# Fitting a helical minibinder to a bacterial monooxygenase

A tryptophan on a beta strand offers its broad ring to anything that docks at this site. With it come a phenylalanine and a helical stretch rich in glutamates, so a binder has both greasy and charged surfaces to deal with. The target is an antibiotic biosynthesis monooxygenase from Hyphomicrobiales, and the binder is an 89-residue helical miniprotein.

Target sequence: MACIVNLTVSVKPELRAELLHELSLILPGTKSFKGCHWVYLSENADSDKIEAVTKWDSREAYETYLAWREESGFLGSLAEKFFNGEPSWKFMPVLMDFNK

Starting binder: SREDEYYREMRELYYEMKRELRELVEEFYREKGLEIDERTYRILDEGAPVFAVVFMLARGDEEFRRKVRELREKYRRRFRELREKYESQ

Modelled complex:
Amino acid sequence: MACIVNLTVSVKPELRAELLHELSLILPGTKSFKGCHWVYLSENADSDKIEAVTKWDSREAYETYLAWREESGFLGSLAEKFFNGEPSWKFMPVLMDFNK
Amino acid sequence: SREDEYYREMRELYYEMKRELRELVEEFYREKGLEIDERTYRILDEGAPVFAVVFMLARGDEEFRRKVRELREKYRRRFRELREKYESQ
Repeated sequence: MACIVNLTVSVKPELRAELLHELSLILPGTKSFKGCHWVYLSENADSDKIEAVTKWDSREAYETYLAWREESGFLGSLAEKFFNGEPSWKFMPVLMDFNK
Repeated sequence: SREDEYYREMRELYYEMKRELRELVEEFYREKGLEIDERTYRILDEGAPVFAVVFMLARGDEEFRRKVRELREKYRRRFRELREKYESQ
């Protein structure tokens, strides 16, 4: 079942621009990974939190992507440097898709 | 196919990693005389990036943070070895 995965991140204001730059280098690889449909990097209008919103063929495809990232440790390194607090996530199985 | 087998092995290794990480966190809480709450179990099951979240849970305990880093490095090496296995064939 296709799923949408939303990762929400808090970052210190002085590090925000640098984090956005690093994500711009990483997220094309995410979009290219097998089973990824699309990636948006957005922000929450009310809190300045960063929202990485992605769609996958399945939770299994997303977990394969996470496994693939473990070799570099890149996601963990970003979190250590940039995150200001615990990230949050949502798994949202797709009930209906009107985008073809 | 070779690619499908590689992805299957990556997922299996990823789940092995999460099991070992869960055991490490359970040991840490037990040594402190603390009970793991439901939020922490959900993080261990579903959280991503899981090492980052566990590392934040360990704030203020450098010995535990060191063990988490060592586990992360152990699995980074194993993922690299797995990739190299499939690239050499």

All structures and outcomes here are computed, and none has been checked by experiment.

At the start, the binder's first helix runs along target residues E60 to E70. Its third helix reaches from target L66 to the loop around P87, and its fourth lies against target E71. The tryptophan, target W89, meets binder E46. Each mutant is made from the current lead, initially this starting design, and compared with it.

## 1. What does R42I/E46I/R76H do?

It is predicted to weaken binding sharply. Binder I42 loses the arginine's faint touch on target W89, and I46 trades that ring for target F91. H76 hydrogen-bonds to target E70 but gives up the arginine's bonds to the backbone of target E71 and S72. Binder R72 also loses its salt bridge to target E80, so the losses probably outweigh the new contacts.

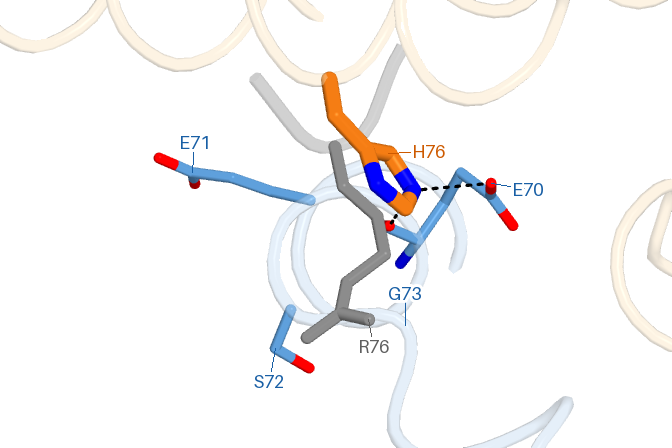
R76H beside target E70, E71, S72 and G73, with the old side chain gray, the new one orange and target residues blue. Dashes in these pictures mark polar contacts in a single prediction; the text counts only contacts that most of the models share.

## 2. How does Y14F/E46F fare?

Predicted binding is much weaker. Binder Y14 lies across target L66, A67 and E70, whereas phenylalanine, lacking the hydroxyl, keeps only A67. F46 covers both target W89 and F91, but binder R76 and R80 let go of target E71. More aromatic contact does not appear to compensate.

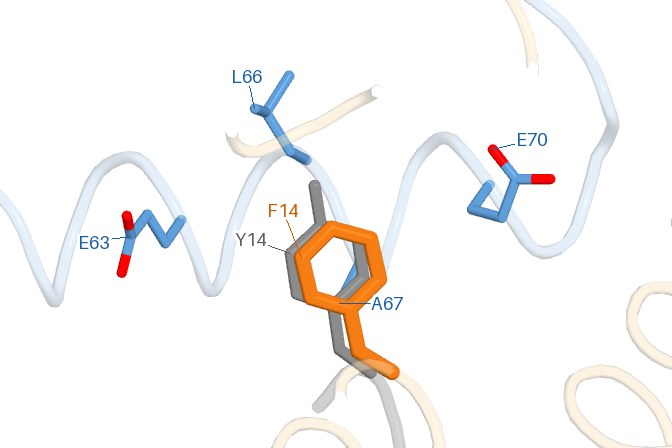
Y14F with target E63, L66, A67 and E70.

## 3. What comes of E46Q/M56A/F64Y?

This trio is predicted to weaken binding. Binder Q46 moves from target W89 to F91. Alanine at 56 seems too short to reach target F83, G85 and P87, which the methionine covered. Binder position 64 has no lasting contact in either form.

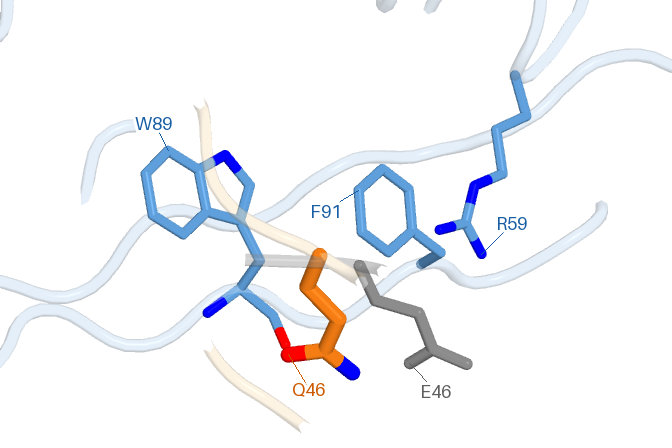
E46Q with target R59, W89 and F91.

## 4. Does R39E/D45K/A48V help or hurt?

It hurts, with weaker binding predicted. Reversing the charge at binder 39 removes the salt bridge to target E86, and K45 finds no partner. V48 leaves target L66 for W89 and F91. Binder K18 gains a salt bridge to target E63, but binder R11 loses target T64.

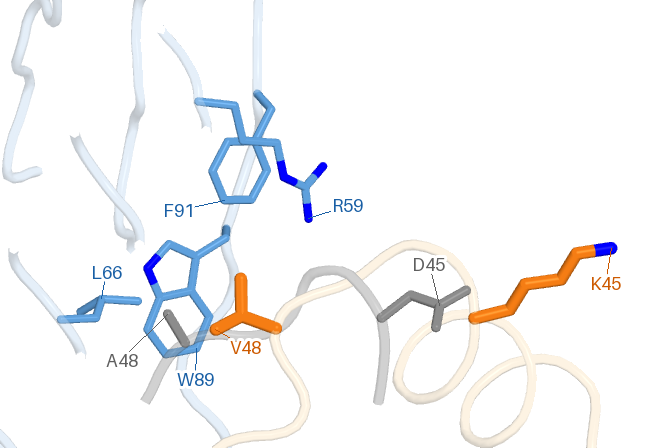
A48V and D45K with target R59, L66, W89 and F91, the old binder laid onto the new pose.

## 5. Where does G47V/M56S/R76E lead?

It leads to a steep drop in predicted binding, with no reliable docking to inspect. Valine adds bulk at binder 47 near target W89, and serine removes the methionine's reach to the target's P87 loop. E76 brings a negative charge toward target E71, where repulsion is plausible.

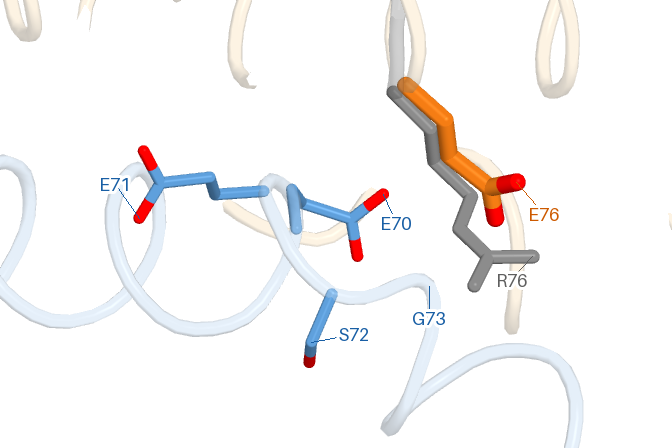
R76E with target E70, E71, S72 and G73.

## 6. What about R11K/R39D?

The pair is predicted to weaken binding greatly. Binder K11 keeps the salt bridge to target E60 but loses the packing and hydrogen bond with target T64. Arginine's broad tip can serve several partners in a way lysine's often cannot. Meanwhile, binder D39 gives up the salt bridge to target E86.

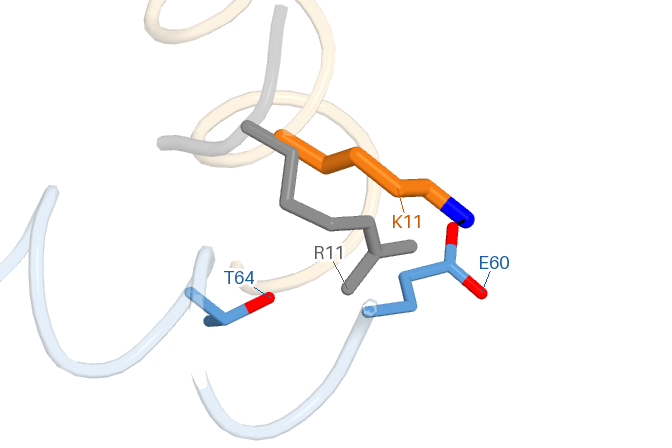
R11K with target E60 and T64.

## 7. What is the effect of G47A/M56L/R83E?

Modelled binding falls far below the current lead's, and the binder's placement becomes uncertain. A47 adds a methyl near target W89, and L56 puts a branched chain where methionine met the target's P87 loop. E83 swaps the salt bridge with target E71 for like charges, a likely but unproven culprit.

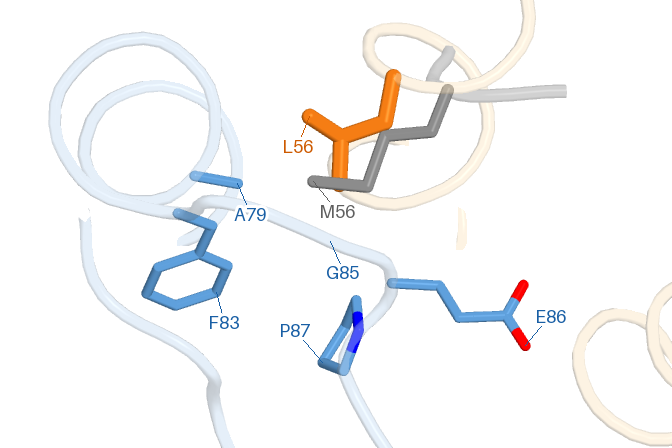
M56L with target A79, F83, G85, E86 and P87.

## 8. How does E3P/R11K/R76S turn out?

Far weaker binding is predicted, again without a trustworthy arrangement. Binder E3 only grazed target K34, though proline could disturb the start of its helix. The other changes replace arginines that hydrogen-bonded to target T64 and to the backbone of target E71 and S72, which may leave both ends of that stretch poorly held.

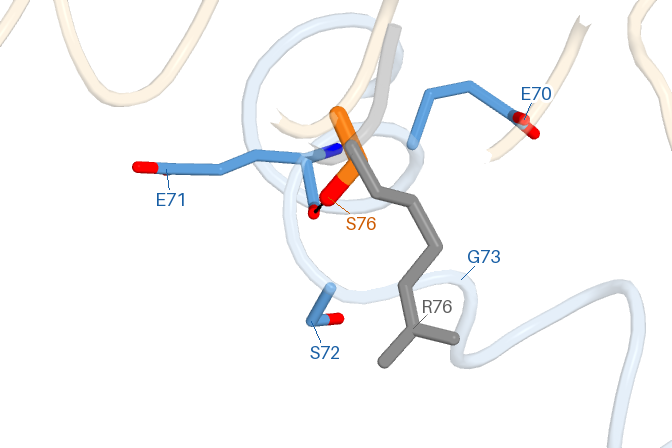
R76S with target E70, E71, S72 and G73.

## 9. What happens with P49L/R76Q?

This mutant is predicted to strengthen binding and becomes the current lead. Binder P49 touched only target L7, while leucine also reaches target L75, F83 and P87, plausibly burying more greasy surface. Q76 stays against target E71 and keeps a hydrogen bond to the S72 backbone. The backbone of binder E46 also gains a bond to target R59. Both changes carry forward.

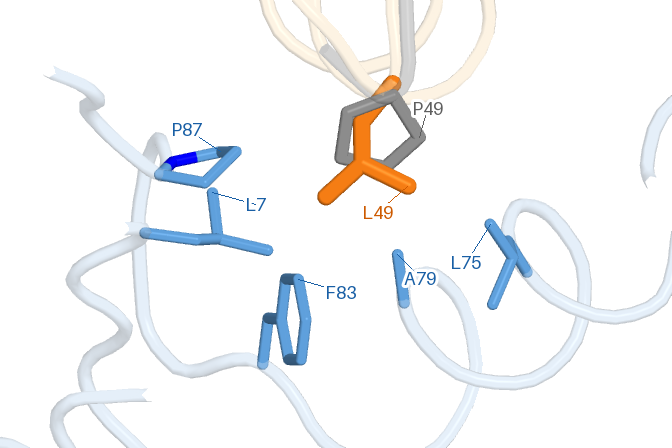
P49L with target L7, L75, A79, F83 and P87.

## 10. What does I43E/E46L bring?

It brings a large loss in predicted binding. Binder E43 places a negative charge close to target E86, which probably repels it. L46 loses the backbone hydrogen bond to target R59 and only skims R59 and F91.

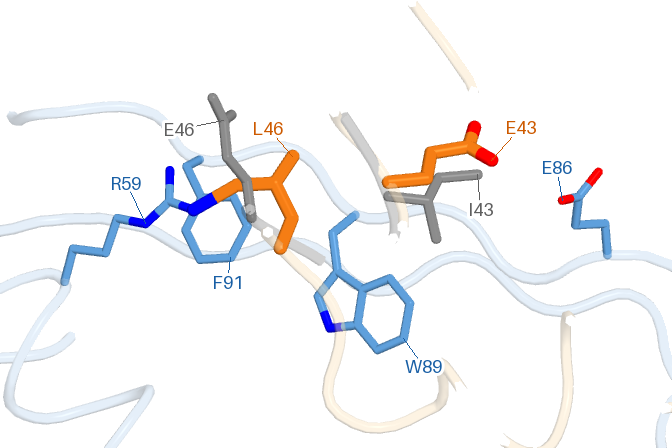
E46L and I43E with target R59, E86, W89 and F91.

## 11. How does I43K/R83N compare?

It is predicted to weaken binding. Binder K43 forms a salt bridge with target E86, but the binder shifts and its R39 loses that same partner. N83 holds target E71 by a hydrogen bond in place of arginine's salt bridge and packing, likely a poorer grip.

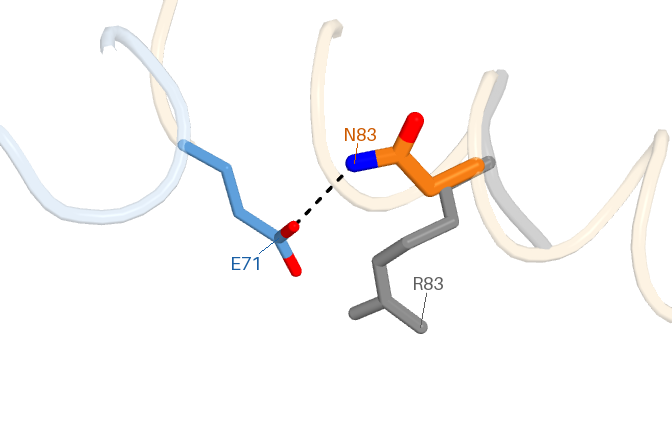
R83N with target E71.

## 12. What follows from E46Q/R80P?

Binding is expected to weaken severely. Binder Q46 touches target F91 and drops the backbone bond to target R59. P80 nearly loses target E71, and proline tends to distort a helix. That may be why binder Q76, a turn away, loses its bond to target S72.

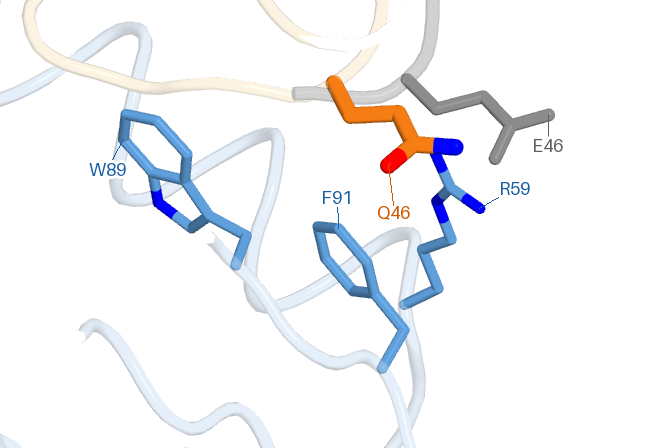
E46Q with target R59, W89 and F91.

## 13. Which way does A48Q/L49I/Q76F move the design?

Predicted binding goes down, and by a lot. Binder Q48 adds a hydrogen bond to target E63 and contact with W89 and F91. However, I49 loses leucine's whole hydrophobic patch, suggesting that shape matters as well as greasiness. F76 touches target S72, but its ring cannot replace glutamine's hydrogen bond.

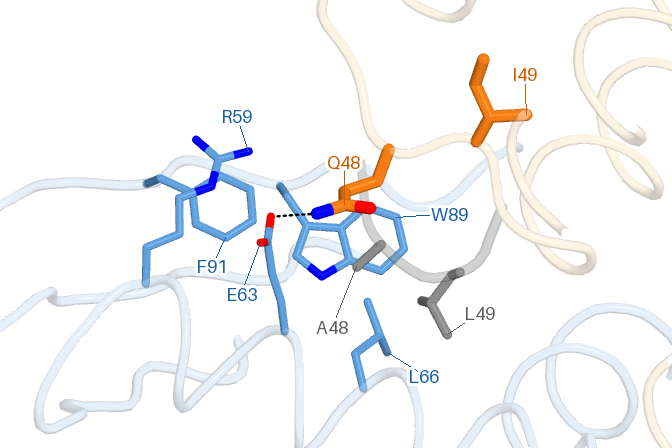
A48Q and L49I with target R59, E63, L66, W89 and F91, the old binder laid onto the new pose.

## 14. What does M10L/F79M achieve?

The pair is predicted to strengthen binding, and this mutant takes over as the current lead. Binder L10 keeps target W68 and adds A67, while M79 releases A67 and stays against target E70 and E71. Binder Q76 moves its hydrogen bond from target S72 to the E70 backbone. The binder may sit more snugly on this helix, though neither change can be credited alone.

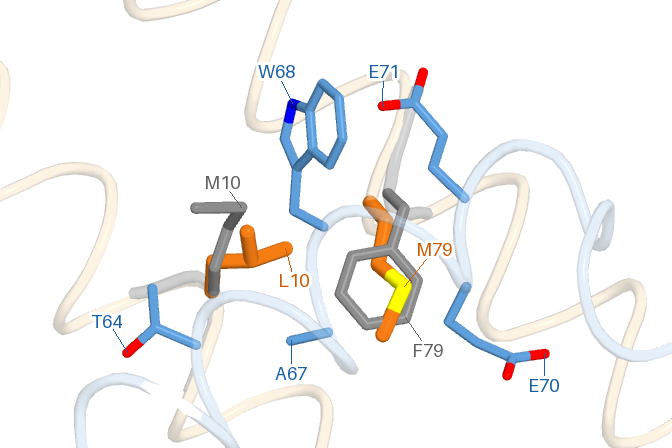
F79M and M10L with target T64, A67, W68, E70 and E71.

## 15. How does L10M/E46Q perform?

Weaker binding is the prediction. The restored binder M10 touches target A67 but misses W68. Q46 leaves target R59 and W89 for F91, and binder M56 loses target P87. Every mutant with E46Q has fallen behind, hinting that the acid suits the nearby target arginine.

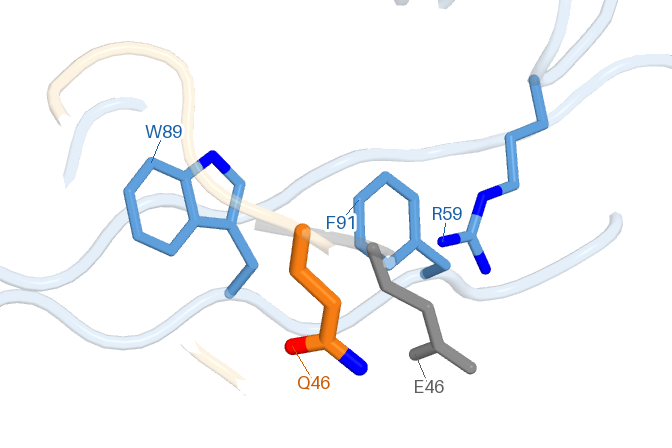
E46Q with target R59, W89 and F91.

## 16. What results from G47Q/F51L/M56Q?

Together they are predicted to strengthen binding, giving a new current lead. The binder shifts: L51 meets target W89 where F51 met target E70, and L49 leaves target L7 for W89 and F91. Binder Q56 rests against target E86 and hydrogen-bonds to its backbone, which may help hold the new position. Q47 has no lasting contact, so its role is unexplained.

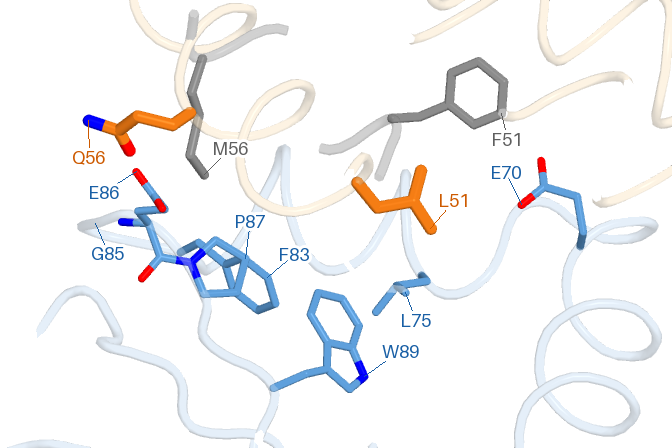
M56Q and F51L with target E70, L75, F83, G85, E86, P87 and W89.

## 17. What does Y14E/A52F do?

It is predicted to weaken binding drastically, leaving no dependable docking. Binder E14 replaces a ring spanning target L66, A67 and E70 with an acid beside an acidic surface. F52 puts a large ring where alanine fitted against target P87 and W89. Repulsion and crowding are both plausible.

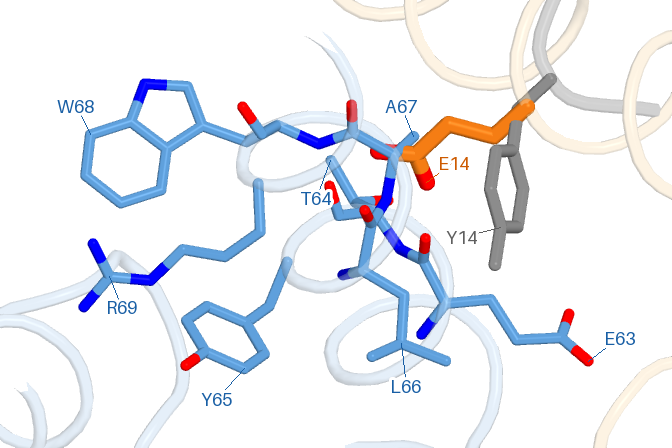
Y14E with target residues E63 through R69, the mutant laid onto the earlier design's pose.

## 18. How does R11M/M17I fare?

Predicted binding is far weaker, and the binder finds no convincing placement. M11 can make neither arginine's salt bridge to target E60 nor its hydrogen bond to target T64. I17 substitutes a shorter, branched chain for the methionine that lay against target E70.

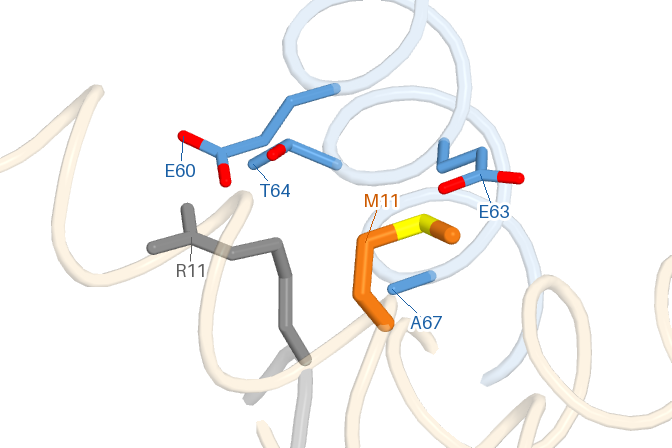
R11M with target E60, E63, T64 and A67, the mutant laid onto the earlier design's pose.

## 19. What comes of E46Y/A52P?

These changes are predicted to weaken binding heavily. Binder Y46 covers target W89 and F91, but the binder shifts, its L49 losing F91 and its L51 losing W89. P52 leaves target P87 and W89 for A79, and may also bend its own helix.

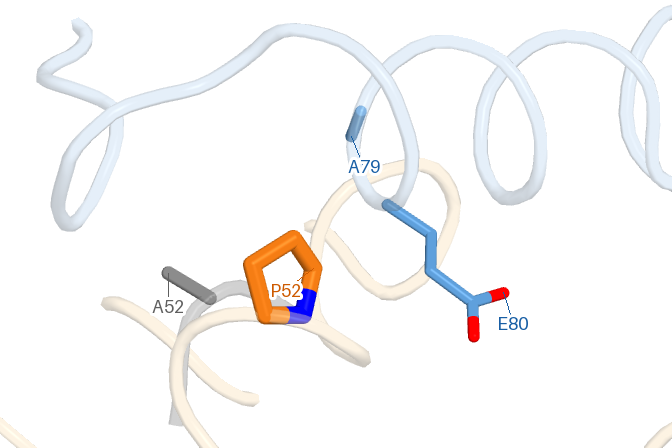
A52P with target A79 and E80, the old binder laid onto the new pose.

## What this target wants

The best design is mutant 16, carrying M10L/G47Q/P49L/F51L/M56Q/R76Q/F79M. Its interface is modelled with confidence, and it is predicted to bind much more strongly than the starting design.

Final binder: SREDEYYRELRELYYEMKRELRELVEEFYREKGLEIDERTYRILDEQALVLAVVFQLARGDEEFRRKVRELREKYQRRMRELREKYESQ

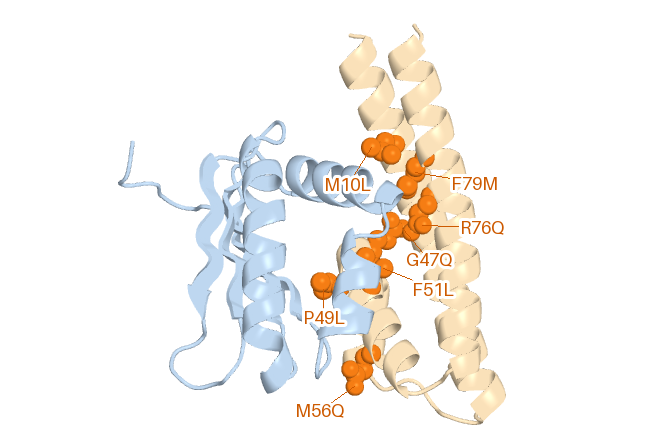
The final complex, with the target pale blue, the binder pale orange and side chains that differ from the start as orange spheres.

Changes always came in groups, so these preferences are inferences. Around target W89 and F91, the predictions favor leucines at binder 49 and 51, flanked by small alanines at 48 and 52. Glutamine at binder 56 offers a hydrogen bond to the backbone of target E86.

Along the target's helical stretch, they favor binder L10 against A67 and W68, and binder Y14 across L66, A67 and E70. Binder Q76 and M79 bring hydrogen bonding and flexible packing to target E70 and E71. Arginines at binder 11, 39 and 83 pair with target E60, E86 and E71, respectively.

The predictions argue against new acids facing those glutamates, prolines within the binder's helices, and replacing binder E46. Every mutant that altered E46 fell behind, even when the new side chain covered the target's tryptophan.